The target was a LysR-family transcriptional regulator from Bacillota, possibly a single domain of the protein.

Target sequence: MNLDYLKSFYVTVKCNSISKAAKQLHLTQPGLSMQIQNLEDEVGAKLLIRSNKGVELTEEGKIVFEHATTMLSIQKNIKRSIKDLEKSKKTLSIVACKSLGEYVLPCSLYTFKEIYTDVGVK

Starting nanobody, numbered sequentially along the chain: QVQLQESGGGLVQAGGSLRLSCAASGSVTSLDLVTWYRQAPGKQREWVATMNEGGREYYASSVEGRFTLSRDNAKNTVYLQMNSLKPEDTAVYYCNLYYDDDDYWGQGTQVTVSS

This is the structural model for those sequences.
């Protein structure tokens, strides 16, 4: 399942409008429609129907939408967790370096041990 | 910063009704894409219902006809009216707001349906 196409589908349902969704995704309307078509081809079914009231989900579209919110949230959480991990490593390294320059060694040794927990000291 | 607060959970007999509330506060101007999930002990979190930006409502087949979404824009609150409750509806109910390309979650509210 292509997650970029899944997001295009999700945002289109969210906006209730292909034109609004294309603008939000920085795509042309034909480009967004092609991404949705590619998702439909992969699934083997129509997922969206355009109407005068915006877009409608088919029954297959409801199934895809049901799981899309979870899949996209997981993807975003993975990226966010990796970023947060890198921030924590940088922050701990800076604090440890400052502590070593300003305080007695026993305190710095405990801080040093905590910073190097990723090397299996725990 | 956007914050969500669920409320309205509790203990109810089968066949009874509850109304859950999801109130948003902080830097939010609308509750256009709000989703309710639920998670029973030892089970995966499952989708319950969604209201999209245009006000269109979608429901999981297990709750369709029994649960109804509504919103009060003046209070920045979305409601989940749960009727004809069954013991299998017992779970922690979470609301999710998709806003400005981010997902925001409440802490959840316990719903317990006794037989």

All structures and changes in binding were predicted by a computational model that scored the interfaces, and none was measured.

## Round 1: R56D and Y98R

The mutations R56D in CDR2 and Y98R in CDR3 together scored below the starting sequence, which remained the parent. Arg56 had formed a salt bridge with target Glu56, and Tyr98 had rested against target Tyr10 and Lys14. The variant could not be placed reliably. Each mutation brought a like charge toward a former partner, so repulsion at either site may have contributed.

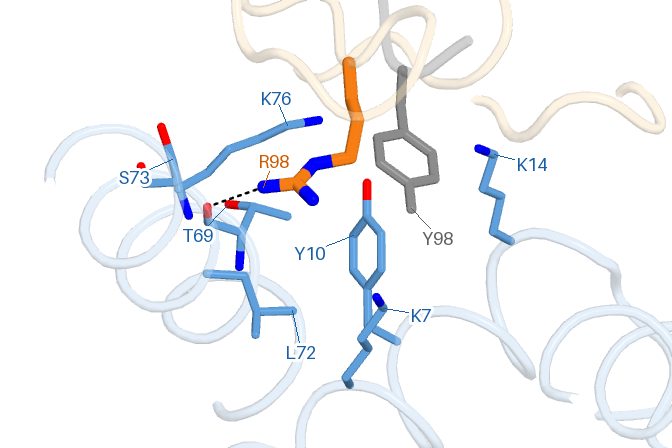
Y98R near target Tyr10 and Lys14, with the old side chain in gray, the new one in orange and target residues in blue. Each close-up shows one of several predicted models, with close polar atoms joined by dashes; the text goes by what most predictions agree on, which may be fewer bonds.

## Round 2: R56K and Y58F

R56K and Y58F, both in CDR2, scored about level with the parent sequence and were not kept. Lys56 preserved the salt bridge to target Glu56. Phe58 retained the tyrosine's contact with target Leu57 and also reached Val13, while binder Asp103 gained a salt bridge to target Lys76. Keeping a positive charge and an aromatic ring appeared sufficient here.

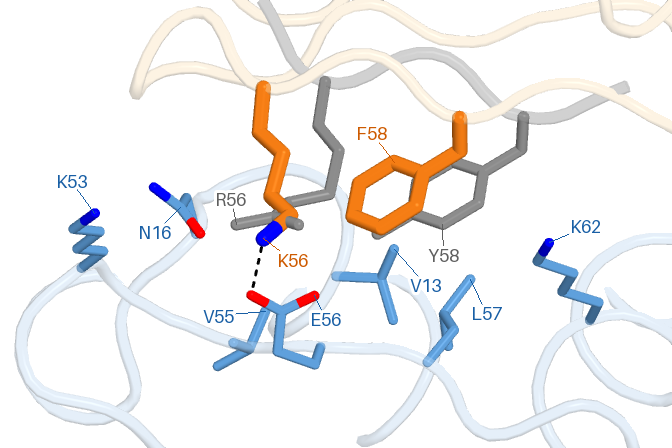
Y58F and R56K beside target Val13, Glu56 and Leu57.

## Round 3: E53S and R56K

Combining E53S with R56K in CDR2 gave a score below the parent's, and the binding mode became uncertain. Glu53 had touched target Cys15 and held target Lys14 through both a backbone hydrogen bond and a salt bridge. Because R56K had been tolerated in round 2, the loss of the acidic side chain was the likelier cause.

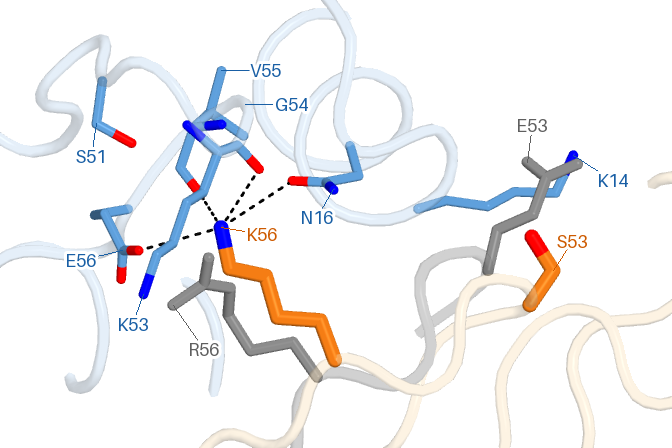
R56K and E53S near target Lys14, Asn16 and Glu56.

## Round 4: G55A

With G55A in CDR2, the design scored above the parent sequence and replaced it. Neither glycine nor alanine made a consistent contact with the target. Nearby, however, binder Asn52 gained a contact with target Asn16, and Glu53 settled against target Lys14. Alanine restricts the backbone more than glycine does and may have steadied the loop.

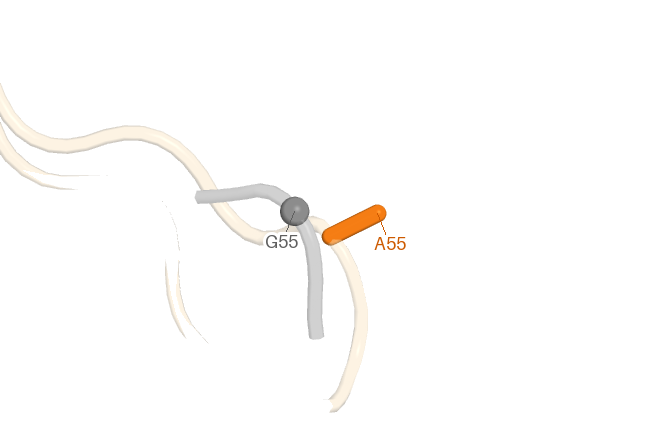
G55A, with no target residue close enough to be drawn.

## Round 5: L33F and Y58H

L33F in CDR1 and Y58H in CDR2 scored far below the parent, which now carried Ala55. Leu33 had fitted among target Tyr10, Lys14 and Phe65. Tyr58 had lain against target Val13 and Leu57 and hydrogen-bonded to the Val55 backbone. No dependable arrangement emerged for the variant. Phenylalanine may have crowded the first site, or histidine may have been too polar for the second.

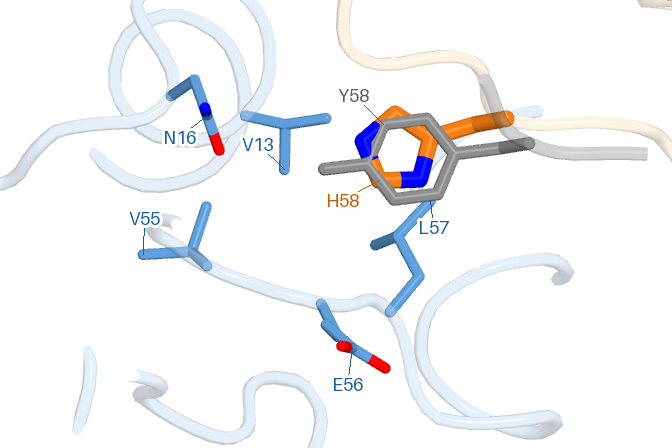
Y58H beside target Val13, Val55 and Leu57.

## Round 6: T50S and D103K

The pair T50S in CDR2 and D103K in CDR3 fell far below the parent sequence, leaving the complex poorly defined. Thr50 had contacted target Phe65, whereas Asp103 had only grazed target Tyr10, Thr69 and Lys76. Serine removed a methyl group, and lysine put a positive charge near Lys76. Either could have been unfavorable.

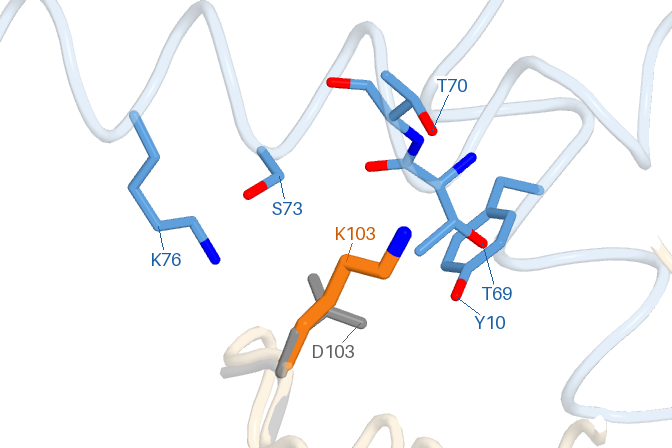
D103K near target Tyr10, Thr69 and Lys76, with the variant superimposed on the parent's pose.

## Round 7: T35V and Y59R

A variant carrying T35V in CDR1 and Y59R in CDR2 scored far below the parent and had no reliable placement. Thr35 had been only marginally in contact with target Phe65. Tyr59 had hydrogen-bonded to target Lys62 through its backbone, which arginine could in principle also do. These contacts did not explain the drop.

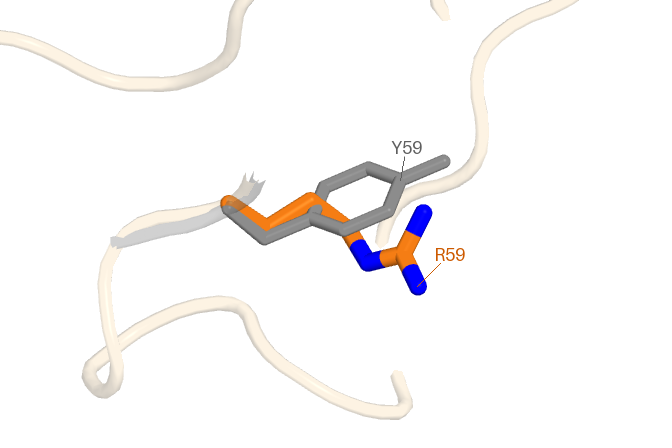
Y59R superimposed on the parent's pose, with no target residue near enough to be shown.

## Round 8: N52D

On its own, N52D in CDR2 put the score far below that of the parent sequence. Asn52 had hydrogen-bonded to the backbone of target Val13 while touching Lys14 and Asn16, and the variant's position was uncertain. Aspartate has nearly the same shape but lacks the amide hydrogen-bond donor, so it probably could not satisfy a backbone carbonyl.

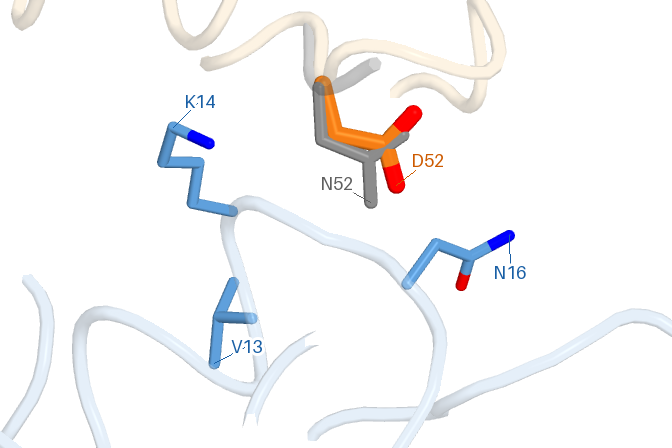
N52D near target Val13, Lys14 and Asn16, overlaid on the parent's pose.

## Round 9: E53K

The CDR2 mutation E53K scored far below the parent. It replaced the salt-bridge partner of target Lys14 with another lysine, and the model no longer settled on a binding mode. In line with round 3, this suggested that the site favored a negative charge.

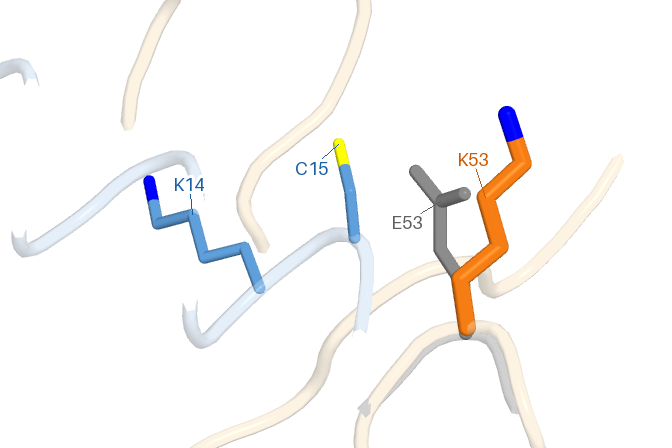
E53K beside target Lys14 and Cys15.

## Round 10: Y59K and D103F

Y59K in CDR2 and D103F in CDR3 scored far above the parent sequence, and both were carried forward. Lys59 kept the backbone hydrogen bond to target Lys62. Where Asp103 had made only glancing contact, Phe103 lay against Tyr10, Thr69, Leu72 and Ser73 on the target's helices. Binder Tyr37 also gained a hydrogen bond to the target Glu66 backbone, and Asp102 a salt bridge to target Arg80. Covering this partly nonpolar patch with a ring was a plausible source of the gain, although the two mutations were not separated in this round.

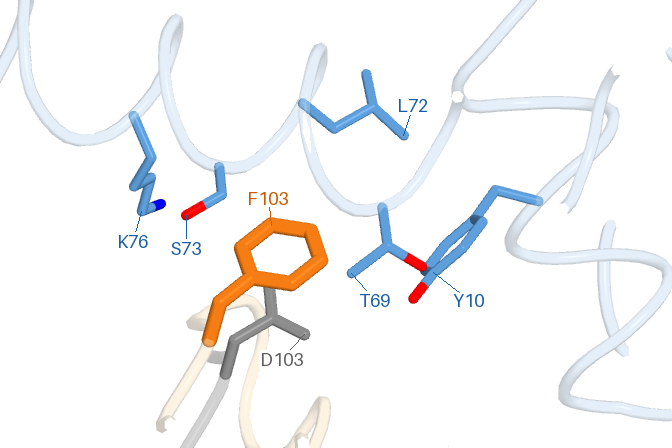
D103F among target Tyr10, Thr69, Leu72 and Ser73.

## Round 11: E53R and Y98Q

Together, E53R in CDR2 and Y98Q in CDR3 scored far below the new parent. Arg53 kept none of the glutamate's contacts with target Lys14 and Cys15. Gln98 still touched target Tyr10 and Lys14 and added a hydrogen bond to the latter. Binder Asn52 switched its hydrogen bond from the target's Val13 backbone to that of Lys14, Arg56 and Tyr58 engaged target Asn16, and Leu33 lost target Phe65. The rearranged contacts apparently did not make up for those lost.

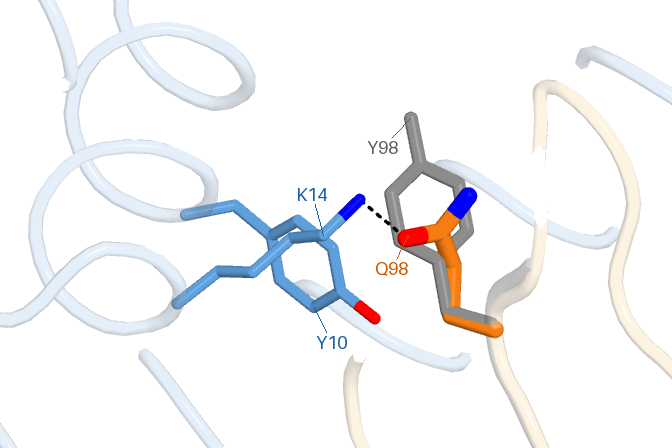
Y98Q near target Tyr10 and Lys14, with the parent binder superimposed on the new pose.

## Round 12: D32K and T50A

The score was essentially unchanged by D32K in CDR1 and T50A in CDR2, and neither was retained. Lys32 touched target Lys14 as the aspartate had, Ala50 still met target Phe65, and binder Arg56 gained contacts with target Asn16 and Val55. Asp32 had formed no salt bridge, which may explain why reversing its charge was tolerated. The tolerance of Ala50 also cast suspicion on D103K in round 6, without isolating it.

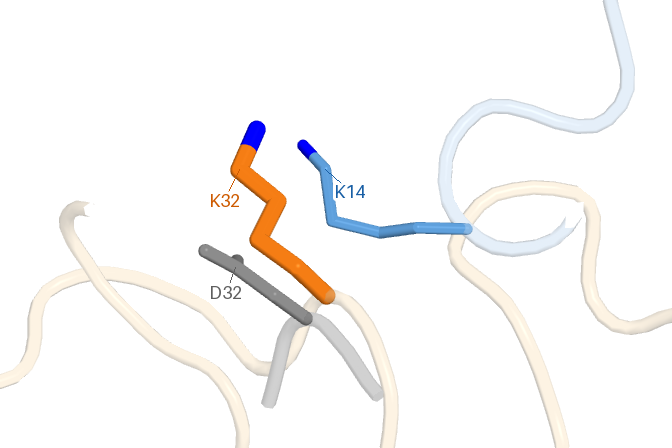
D32K next to target Lys14.

## Round 13: L33S

L33S in CDR1 left the design scoring far below the parent sequence. Of the leucine's partners on the target, serine kept Lys14 but lost Tyr10 and Phe65. Binder Asp32 also lost its contact with Lys14. A small polar side chain probably left the space between the two aromatic rings unfilled.

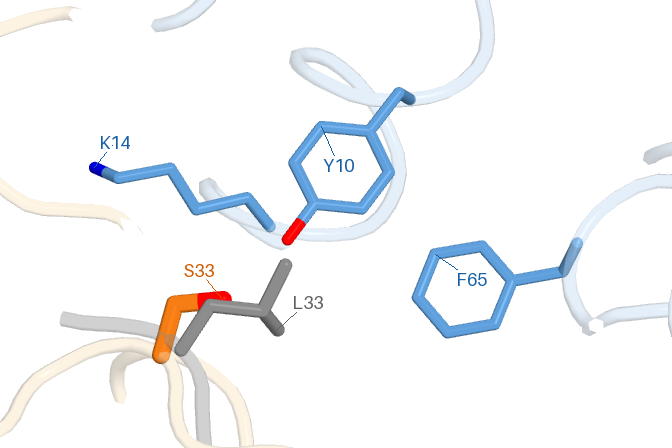
L33S facing target Tyr10, Lys14 and Phe65.

## Round 14: F103T

The F103T variant, altered in CDR3, scored below the parent. Threonine made a hydrogen bond to target Ser73 but gave up the ring's broad contact with target Tyr10, Thr69, Leu72 and Ser73. Because Lys59 was unchanged, this showed that Phe103 itself contributed to the predicted binding.

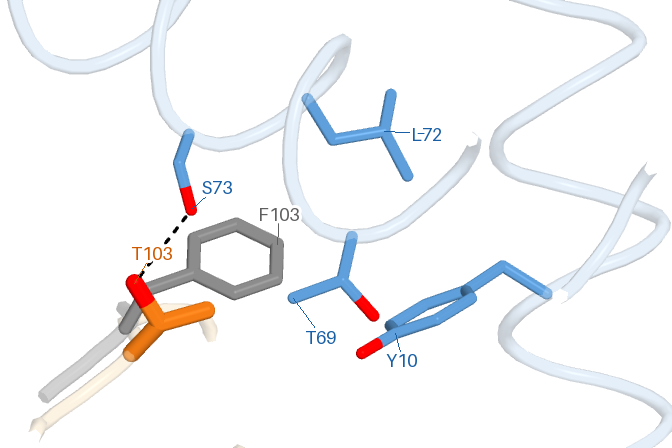
F103T near target Tyr10, Thr69, Leu72 and Ser73.

## Round 15: Y98Q

Made alone, Y98Q in CDR3 scored far below the parent sequence. Glutamine again stayed against target Tyr10 and Lys14 and hydrogen-bonded to Lys14, while binder Asp102 gained a salt bridge to target Lys76. The contacts alone did not account for the decline. The flat, rigid tyrosine ring may have covered this surface better than a flexible amide could.

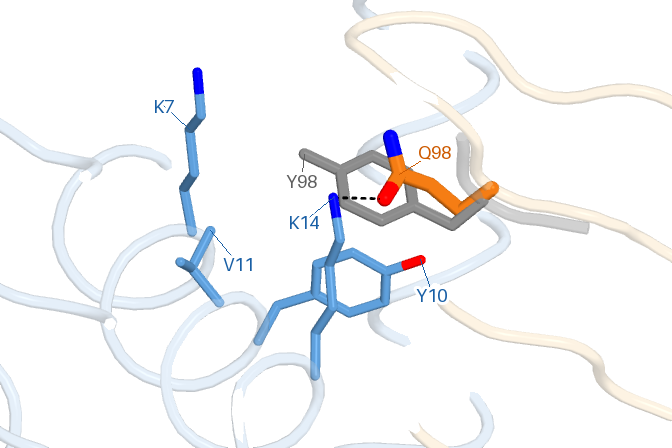
Y98Q beside target Tyr10 and Lys14.

## Round 16: E53Q and F103Q

E53Q in CDR2 with F103Q in CDR3 came in below the parent's score. Gln53 stayed against target Lys14 and kept the backbone hydrogen bond, but lost the salt bridge and the Cys15 contact. Gln103 touched target Thr69 and Ser73 and hydrogen-bonded to the Thr69 backbone, but no longer reached Tyr10 or Leu72. New contacts from binder Arg45 to target Thr70, and from Arg56 to target Asn16 and Val55, evidently did not compensate.

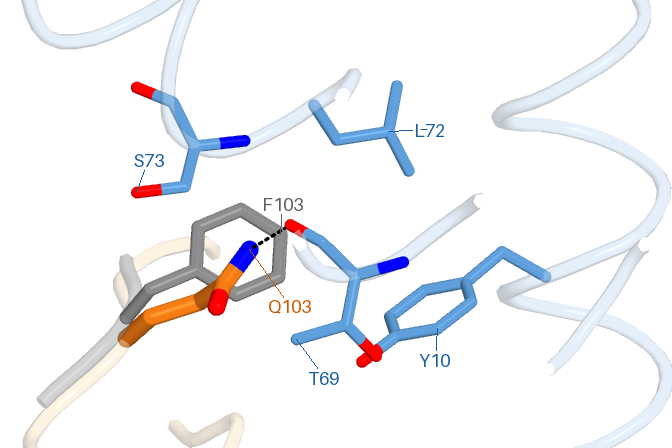
F103Q near target Tyr10, Thr69, Leu72 and Ser73.

## Round 17: G54A and Y58F

The CDR2 mutations G54A and Y58F scored above the parent sequence, and both were kept. Gly54 had made no consistent contact, whereas Ala54 touched target Asn16, to which binder Arg56 also gained a hydrogen bond. Phe58 stayed against target Val13 and Leu57 but lost the tyrosine's hydrogen bond to the Val55 backbone. Y58F had been part of a neutral pair in round 2, hinting that Ala54 mattered more, but neither mutation was tested alone.

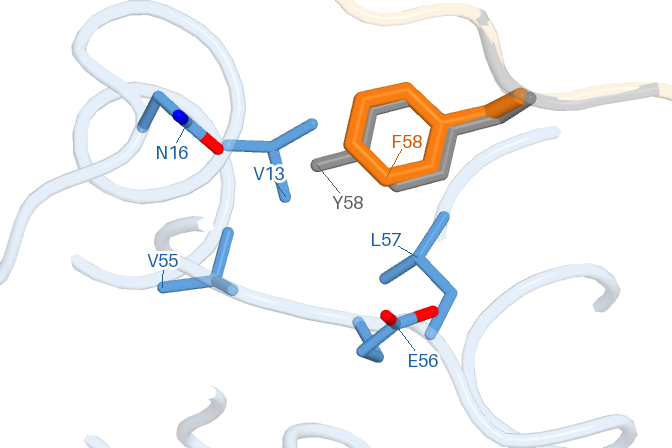
Y58F beside target Val13, Val55 and Leu57.

## Final design and target preferences

The best design carried G54A, G55A, Y58F, Y59K and D103F. It scored far above the starting nanobody, and its interface was predicted with confidence.

Final sequence: QVQLQESGGGLVQAGGSLRLSCAASGSVTSLDLVTWYRQAPGKQREWVATMNEAAREFKASSVEGRFTLSRDNAKNTVYLQMNSLKPEDTAVYYCNLYYDDDFYWGQGTQVTVSS

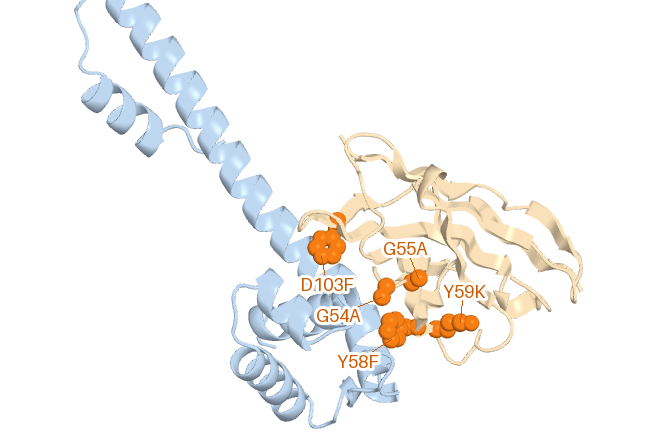
The final complex, with the target in pale blue, the binder in pale orange and side chains that differ from the start as orange spheres.

The predictions favored nonpolar coverage of the target's helices around Tyr10. This came from binder Leu33 against target Tyr10 and Phe65, Tyr98 against Tyr10 and Lys14, and Phe103 against Tyr10, Thr69, Leu72 and Ser73. Smaller polar replacements scored lower at all three positions, even when they added hydrogen bonds.

In CDR2, the predictions favored an amide at position 52 for the target's Val13 backbone and an acid at 53 for target Lys14. A positive residue at 56 suited target Glu56, and phenylalanine or tyrosine at 58 suited target Val13 and Leu57. Alanine was preferred to glycine at 55 and, alongside Phe58, at 54.

Other contacts in the final model were never tested by mutation. Binder Asp101 and Asp102 paired with the target's basic Lys7, Lys76 and Arg80, while framework Tyr37, Arg45, Trp47 and Trp105 lined the target helix from Lys62 to Thr70.

The predictions argued most clearly against a positive charge at binder position 53, aspartate at 52, and exchanging the nonpolar or aromatic surface at 33, 98 or 103 for a polar side chain.